# Replacements in a minibinder against an IclR-ED domain-containing protein

The target is an IclR-ED domain-containing protein from Micrococcaceae.

Target sequence: MEQLTANTNETSAISVWNGAEAIVVEQVASPHQVKHTAWIGTRYNKFESSSVRVFLAELPPALAADLVDSGRILRAKDDGLPEDIATHLKEVAHQAYAVNDGLSAEEEFGVSAPVRDYRGKAVGCITVSAPRSRVQKEGVKDSLVQAAQQAASEISIRLGWSASLPG

Starting minibinder: SILYRLSPRVLARLFEPLQELTAVADPESGERFLQRLRARFQEIEAEAGSADEIDARADAVLDELEAEVERWRRQ

Here is the predicted structure of the unmutated complex.
């Protein structure tokens, strides 16, 4: 079974980017009674959001910086992320995921990975969300990162994306 | 999720119109439309017995999505 929620028992979501916000367009809730839930239509415009950083990392660096500098993307000075946005987003682009480990809410953990089409363009992202109490055991956060990347890669391959660089 | 049951062709039709809808529709109207789309896909997932039926019904839902995007663009 390759369904992200079935593999992790945590809430999964798919988001798209409208130019300034990440918007949830599909979600599958965790079977746990205590769970993170992202409603369809929920909009994220904060830099600490893992989905927002995945999409920002896909933009030209000057555009991403302008979205933050203009206040279209909100960034609190004490959000625990590096002040150097360009370097951080370069790391996000390279590793192909971003994590929000209690930065928005102390009890919430989220990881996002890009969904790419045949052009290599990020047309969406996959997010796994869980309460931080369930991810404290050694290796669990890493397993959720890997699960989000796997799910994103599987959808991307079905959209015609090639992970290898044959040419 | 229905996403893993859609053919690659139908799945590829999905993402760009969703991005466009979220860019052109006002937030409340866009949210309501997305919830209706999800309900339609949930019905397909629950009712359809074959991959061909899933694709055909999903194509019809995507036609509605593309029409909704075009409706907002005309405004």
């Amino acid at each position: 079974m390759e369904q992200l929620t079935a593999n992790t028992n945590e809430t999964s979501a798919i988001s798209v980017w409208n130019g300034a916000e990440a918007i949830v367009v599909e979600q599958v809730a965790s079977p746990h009674q205590v769970k993170h839930t992202a409603w369809i239509g929920t909009r994220y415009n904060k830099f600490e959001s893992s989905s927002v950083r995945v999409f920002l990392a896909e933009l030209p660096p000057a555009l991403a910086a302008d979205l933050v500098d203009s206040g279209r993307i909100l960034r609190a000075k004490d959000d625990g992320l590096p002040e150097d946005i360009a370097t951080h987003l370069k790391e996000v682009a390279h590793q192909a995921y971003a994590v929000n480990d209690g930065l928005s809410a102390e009890e919430e953990f989220g990881v996002s990975a890009p969904v790419r089409d045949y052009r290599g363009k990020a047309v969406g992202c996959i997010t796994v969300s869980a309460p931080r109490s369930r991810v404290q055991k050694e290796g669990v956060k890493d397993s959720l990162v890997q699960a989000a990347q796997q799910a994103a890669s599987e959808i991307s391959i079905r959209l015609g994306w090639s992970a290898s660089l044959p040419g | 999720s229905i996403l893993y049951r859609l053919s690659p062709r139908v799945l590829a039709r999905l993402f760009e119109p969703l991005q466009e809808l979220t860019a052109v529709a006002d937030p409340e109207s866009g949210e309501r439309f997305l919830q209706r789309l999800r309900a339609r896909f949930q019905e397909i997932e629950a009712e359809a017995g074959s991959a061909d039926e899933i694709d055909a019904r999903a194509d019809a839902v995507l036609d509605e999505l593309e029409a909704e995007v075009e409706r907002w663009r005309r405004q």

All structures and outcomes here are computed predictions, not experimental measurements.

## Candidate 1: Y4F/T22V

What happens when the binder gives up hydroxyls in its opening loop and first helix?

Result: The pair is predicted to be neutral, so the starting sequence remains the working design. F4 rests against target I155 as tyrosine did. V22 keeps touching target I23 and N18 and adds V16, but lacks threonine's backbone hydrogen bond to N18.

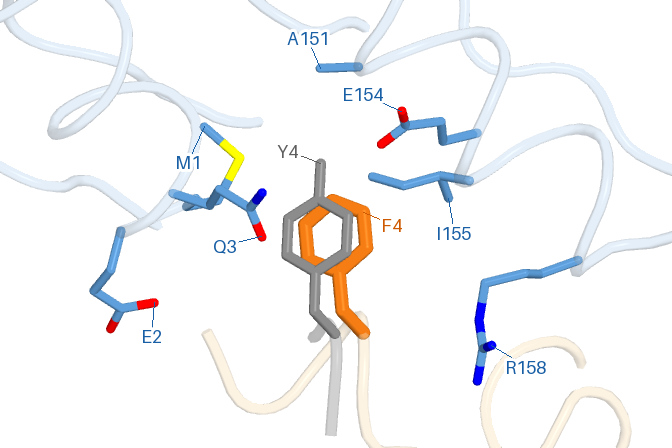
Y4F near target I155 and R158, with the old side chain gray, the new one orange and target residues blue. Each close-up shows one of several predicted models, with close polar atoms joined by dashes; the text goes by what most predictions agree on, which may be fewer bonds.

## Candidate 2: L6M/T22P/P27L/R38Q

How does the binder respond to replacements across its loop and both helices?

Result: It ranks lower, with no reliable placement on the target. Proline may disturb the first helix at position 22, and glutamine cannot reproduce binder R38's salt bridge to target E26, but neither effect is isolated.

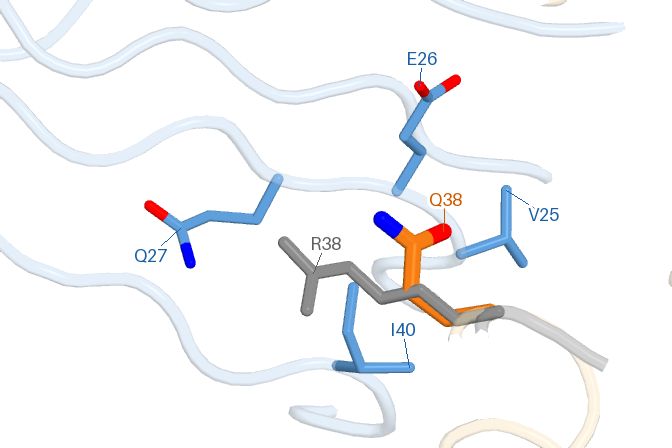
R38Q beside target E26, Q27 and I40.

## Candidate 3: L3M/F15E/L34S/R38S

What follows from one nonpolar swap and three small or charged substitutes?

Result: The set is predicted to be strongly deleterious, and the binding mode becomes uncertain. Binder F15 lay against target V123, I155 and L159, and binder L34 against target V25 and I40. Glutamate and serine plausibly suit these greasy surfaces poorly.

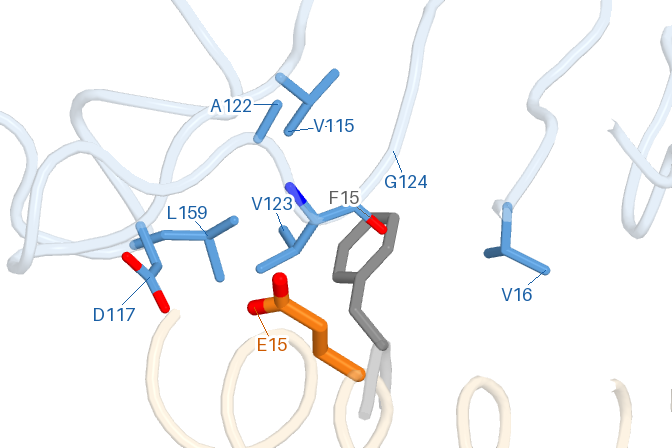
F15E laid onto the working design's pose, near target V115, V123 and L159.

## Candidate 4: L6F/A23P/P27L/R38Y

How do two aromatic rings and a relocated proline fare?

Result: This candidate ranks lower. Y38 retains a hydrogen bond to the target Q27 backbone but loses the salt bridge to E26. The other replacements keep their contacts, and binder Q35 gains a hydrogen bond to the target I40 backbone. Proline within the first helix could be a cost.

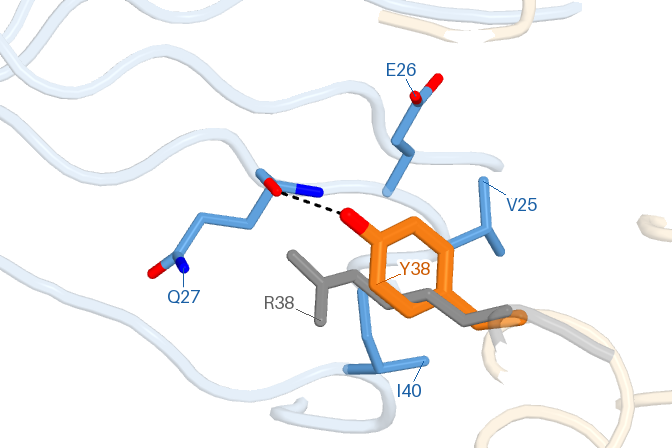
R38Y beside target E26, Q27 and I40.

## Candidate 5: P8A/L18K

What do alanine and lysine do in the first helix?

Result: The pair ranks far lower and has no dependable pose. Binder P8 only grazed target R158, whereas binder L18 covered target V25. A charge against that nonpolar strand residue is the likelier problem.

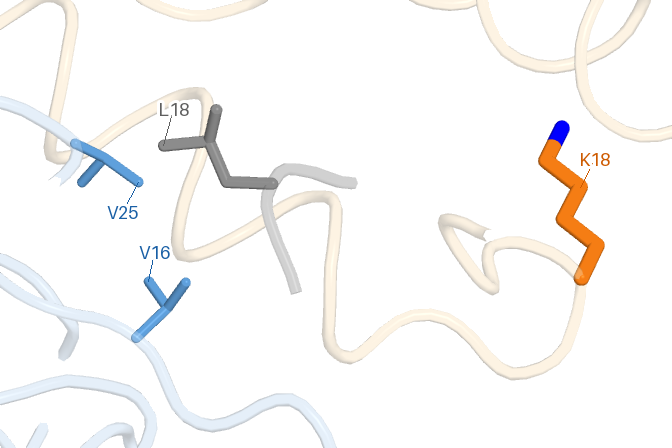
L18K laid onto the working design's pose, near target V16 and V25.

## Candidate 6: E16D/A23R

What about a shorter acid and an added arginine in the same helix?

Result: The pair is predicted to be beneficial and becomes the working design. D16 preserves the salt bridge to target R119, and R23, like alanine, only brushes target N18. Binder Q19 now meets target W17 and hydrogen-bonds to its backbone, perhaps reflecting a small shift of the helix.

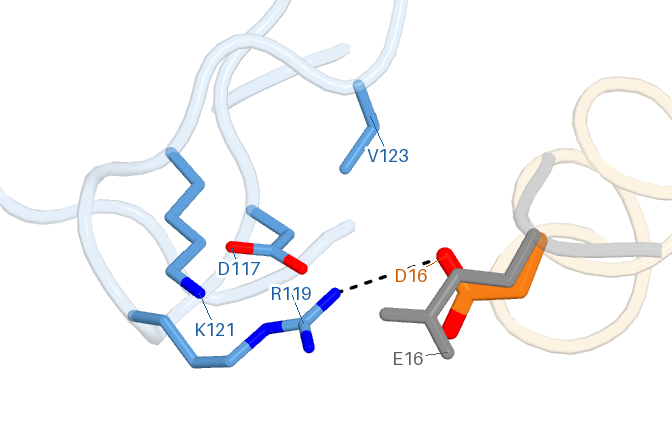
E16D near target R119, K121 and V123.

## Candidate 7: Q19M

Does it matter whether position 19 carries an amide or a nonpolar chain?

Result: Here methionine ranks far lower. It still touches target V16 but loses W17, including the hydrogen bond to its backbone. That bond appears valuable with this set of neighbors.

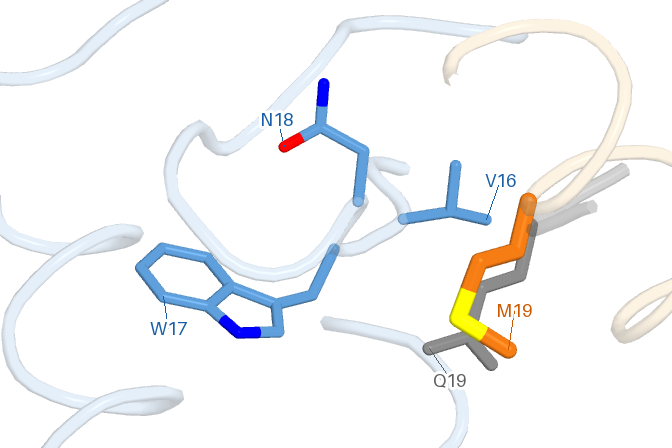
Q19M beside target V16, W17 and N18.

## Candidate 8: S1D/L3R/L18Q/E31D

How does a more polar binding face perform?

Result: It ranks far lower, and its position on the target is unresolved. Binder L3 and L18 had covered target I14 and V25. Arginine and glutamine probably match those hydrocarbon side chains poorly, though the two aspartates may also contribute.

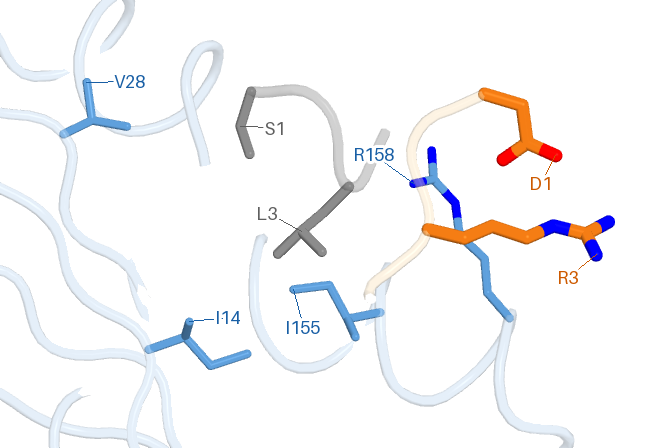
L3R and S1D near target I14, V28, I155 and R158.

## Candidate 9: R38S

What happens when serine alone replaces this arginine in the second helix?

Result: The candidate ranks higher and is carried forward. Arginine's salt bridge to target E26 and its contacts with Q27 and I40 give way to a serine hydrogen bond to E26. Binder L34 also loses target I40. A compact polar group may fit more easily here, and the salt bridge is evidently dispensable.

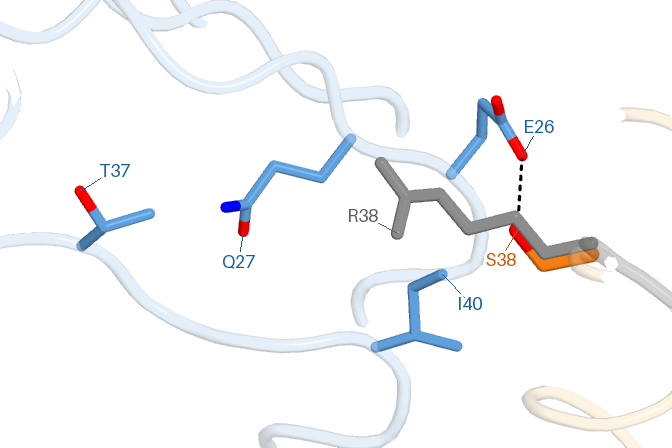
R38S near target E26, Q27 and I40.

## Candidate 10: Q19M/Q42S

How does methionine at 19 behave alongside serine at 42?

Result: The combination is predicted to be deleterious. M19 touches target V123 in place of glutamine's hydrogen bond and contact with W17, while binder T22 regains its backbone bond to target N18. Position 42 has no consistent target contact either way, which points toward position 19.

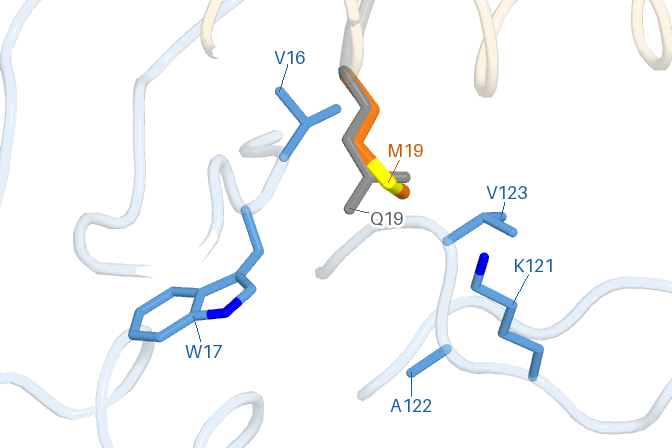
Q19M near target V16, W17 and V123.

## Candidate 11: A12G/Q19M/T22V/E31A

And what if M19 comes with glycine, valine and alanine?

Result: This set ranks higher, and all four replacements enter the working design. M19 again gives up target W17 but now reaches both V16 and V123. V22 extends from target I23 to V16 and N18. G12 still skims target L159, and A31 still meets target G41.

Binder F15 and L18 also pick up target I14 and V16, respectively. A more continuous nonpolar patch may offset the missing hydrogen bond, although no single replacement can take the credit.

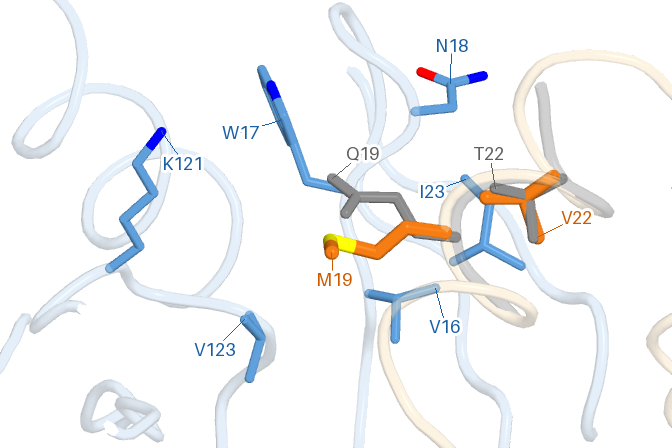
T22V and Q19M near target V16, N18, I23 and V123.

## Candidate 12: L3F/L11I/Q35A/E45A

What comes of reshaping two hydrophobic residues and trimming two polar ones?

Result: The prediction is strongly deleterious. F3 adds target M1 and E26 to its I14 contact, but I11 keeps only target L159, dropping R158. A35 loses glutamine's hydrogen bond to the target I40 backbone, and position 45 stays off the interface. Binder Y4 leaves target I155 and binder L18 leaves target V16, so the losses plausibly outweigh the gains.

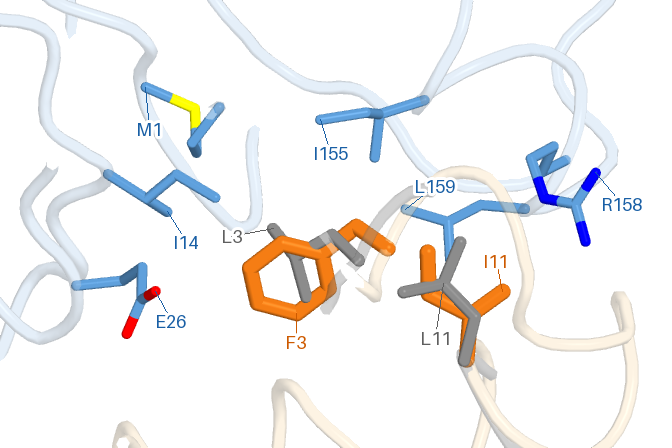
L3F and L11I near target I14, E26, R158 and L159.

## Candidate 13: R5Q/L34F

How do a loop glutamine and a second-helix phenylalanine compare with the working design?

Result: They rank far lower. Q5 grazes target R158 as arginine did. F34 adds target I40 to the V25 contact, but binder F15 loses target I155. The larger ring may push the binder out of its fit.

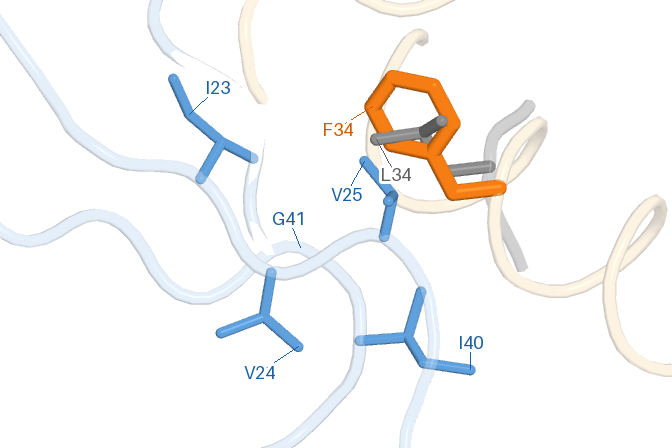
L34F beside target V25, I40 and G41.

## Candidate 14: L3F/P8A/A31E/S38M

What does F3 do with alanine at 8, glutamate at 31 and methionine at 38?

Result: The candidate ranks lower. F3 adds target E26 and a backbone bond to R158, while A8 and E31 leave their contacts unchanged. M38 trades serine's hydrogen bond to target E26 for contact with I40. The binder's tip gains other contacts, but its F15 and L18 lose target I14 and V16, suggesting a poorer central fit.

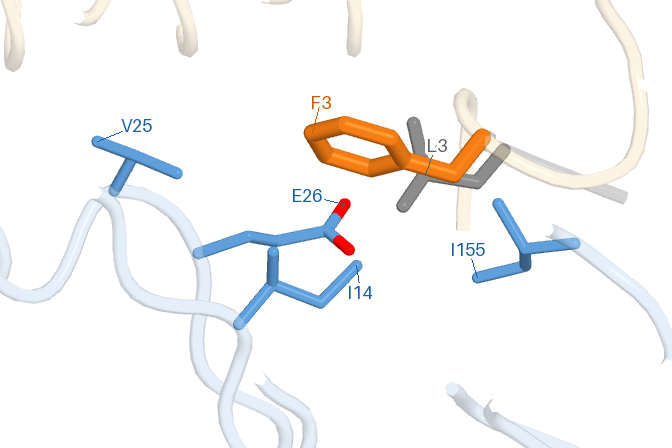
L3F near target I14, V25, E26 and I155.

## Candidate 15: L3V/L18W

What happens when one leucine shrinks and another grows?

Result: The pair is predicted to be beneficial and forms the new working design. V3 touches target I155 as well as I14. W18 retains target V16 and V25 and extends to E26, while binder F15 gains target V115. The broad indole seems to suit these strands, possibly helped by the smaller valine.

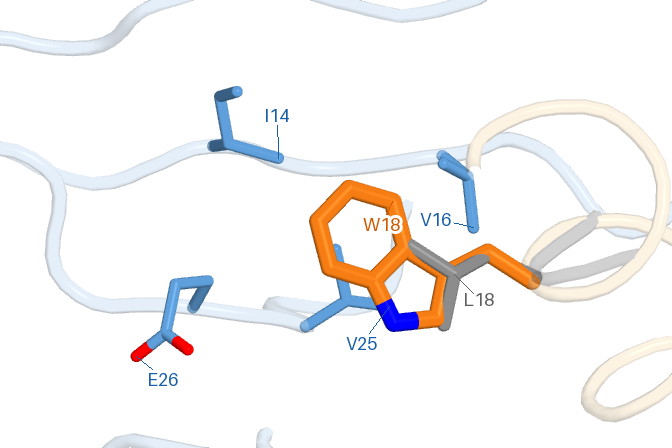
L18W beside target I14, V16, V25 and E26.

## Candidate 16: S1W/Y4W/L11Y/G12S

How do larger side chains near the binder's N-terminus fare?

Result: They rank far lower, leaving no trustworthy pose. Binder Y4 had lain against target M1 and I155, and binder L11 against target R158 and L159. Crowding along that target helix is one possible explanation.

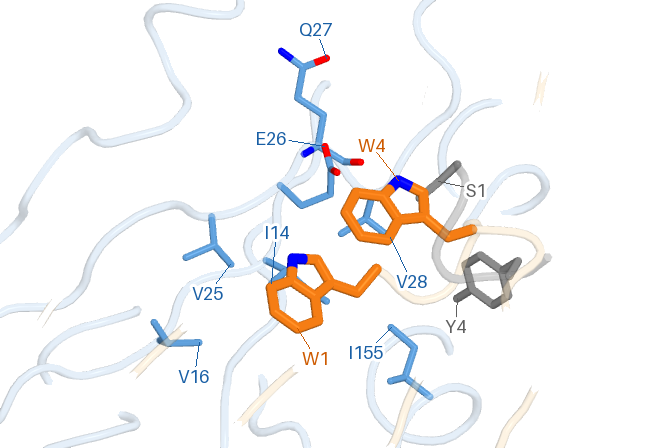
Y4W and S1W laid onto the working design's pose, near target I14, V28 and I155.

## Candidate 17: L34W

What does tryptophan do at position 34?

Result: It is predicted to be strongly deleterious. W34 keeps target V25, hydrogen-bonds to its backbone and adds I40, yet binder S38 loses its bond to target E26. As with phenylalanine, extra bulk here appears to disturb contacts elsewhere.

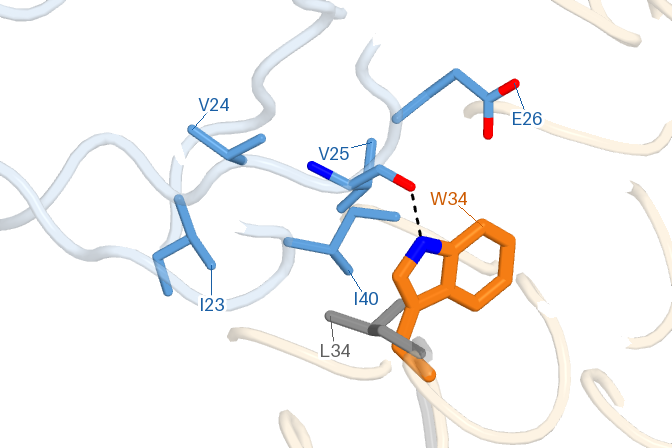
L34W beside target V25, E26 and I40.

## Candidate 18: L6D/P8Y

What about aspartate and tyrosine where the loop enters the first helix?

Result: The pair ranks far lower, without a credible placement. Binder L6 made a backbone hydrogen bond to target R158, which binder P8 lightly touched. Those contacts do not explain the drop, though the loop's shape may have changed.

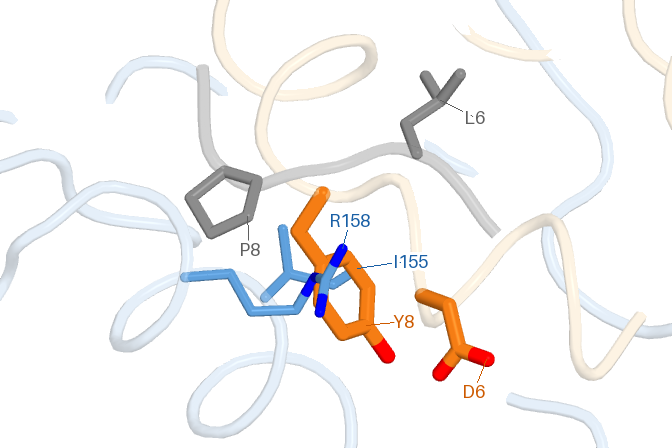
P8Y and L6D laid onto the working design's pose, near target I155 and R158.

## The final design and what this target wants

The best design is candidate 15, which carries L3V/A12G/E16D/L18W/Q19M/T22V/A23R/E31A/R38S. It ranks far higher than the start, with a confidently predicted interface.

Final sequence: SIVYRLSPRVLGRLFDPWMELVRVADPESGARFLQRLSARFQEIEAEAGSADEIDARADAVLDELEAEVERWRRQ

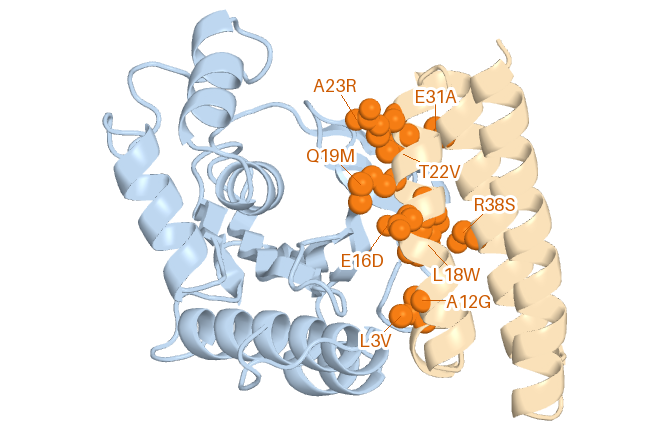
The final complex, with the target pale blue, the binder pale orange and side chains that differ from the start as orange spheres.

The predictions favor a nonpolar center on the binder's first helix. F15 spans target I14, V115, V123, G124, I155 and L159, while W18 covers target V16, V25 and E26. Binder M19 and V22 extend the patch to target V123 and I23, though M19 is favored only as part of A12G/Q19M/T22V/E31A. Along the target's helix, the favored arrangement has compact binder V3 and aromatic Y4 against I155, binder L11 against R158 and L159, and a backbone bond from binder L6 to R158.

Around this center, the predictions favor a binder acid at 16 facing target R119, a moderately sized leucine at 34 against target V25, glutamine at 35 bonding to the target I40 backbone, and a small serine at 38 bonding to target E26.

They disfavor aromatic bulk at binder position 34. Candidates with charged or polar side chains at 3, 15 or 18, or prolines at 22 or 23, also rank lower, although those replacements always come with others. Added contacts tend to go unrewarded when existing ones are lost elsewhere.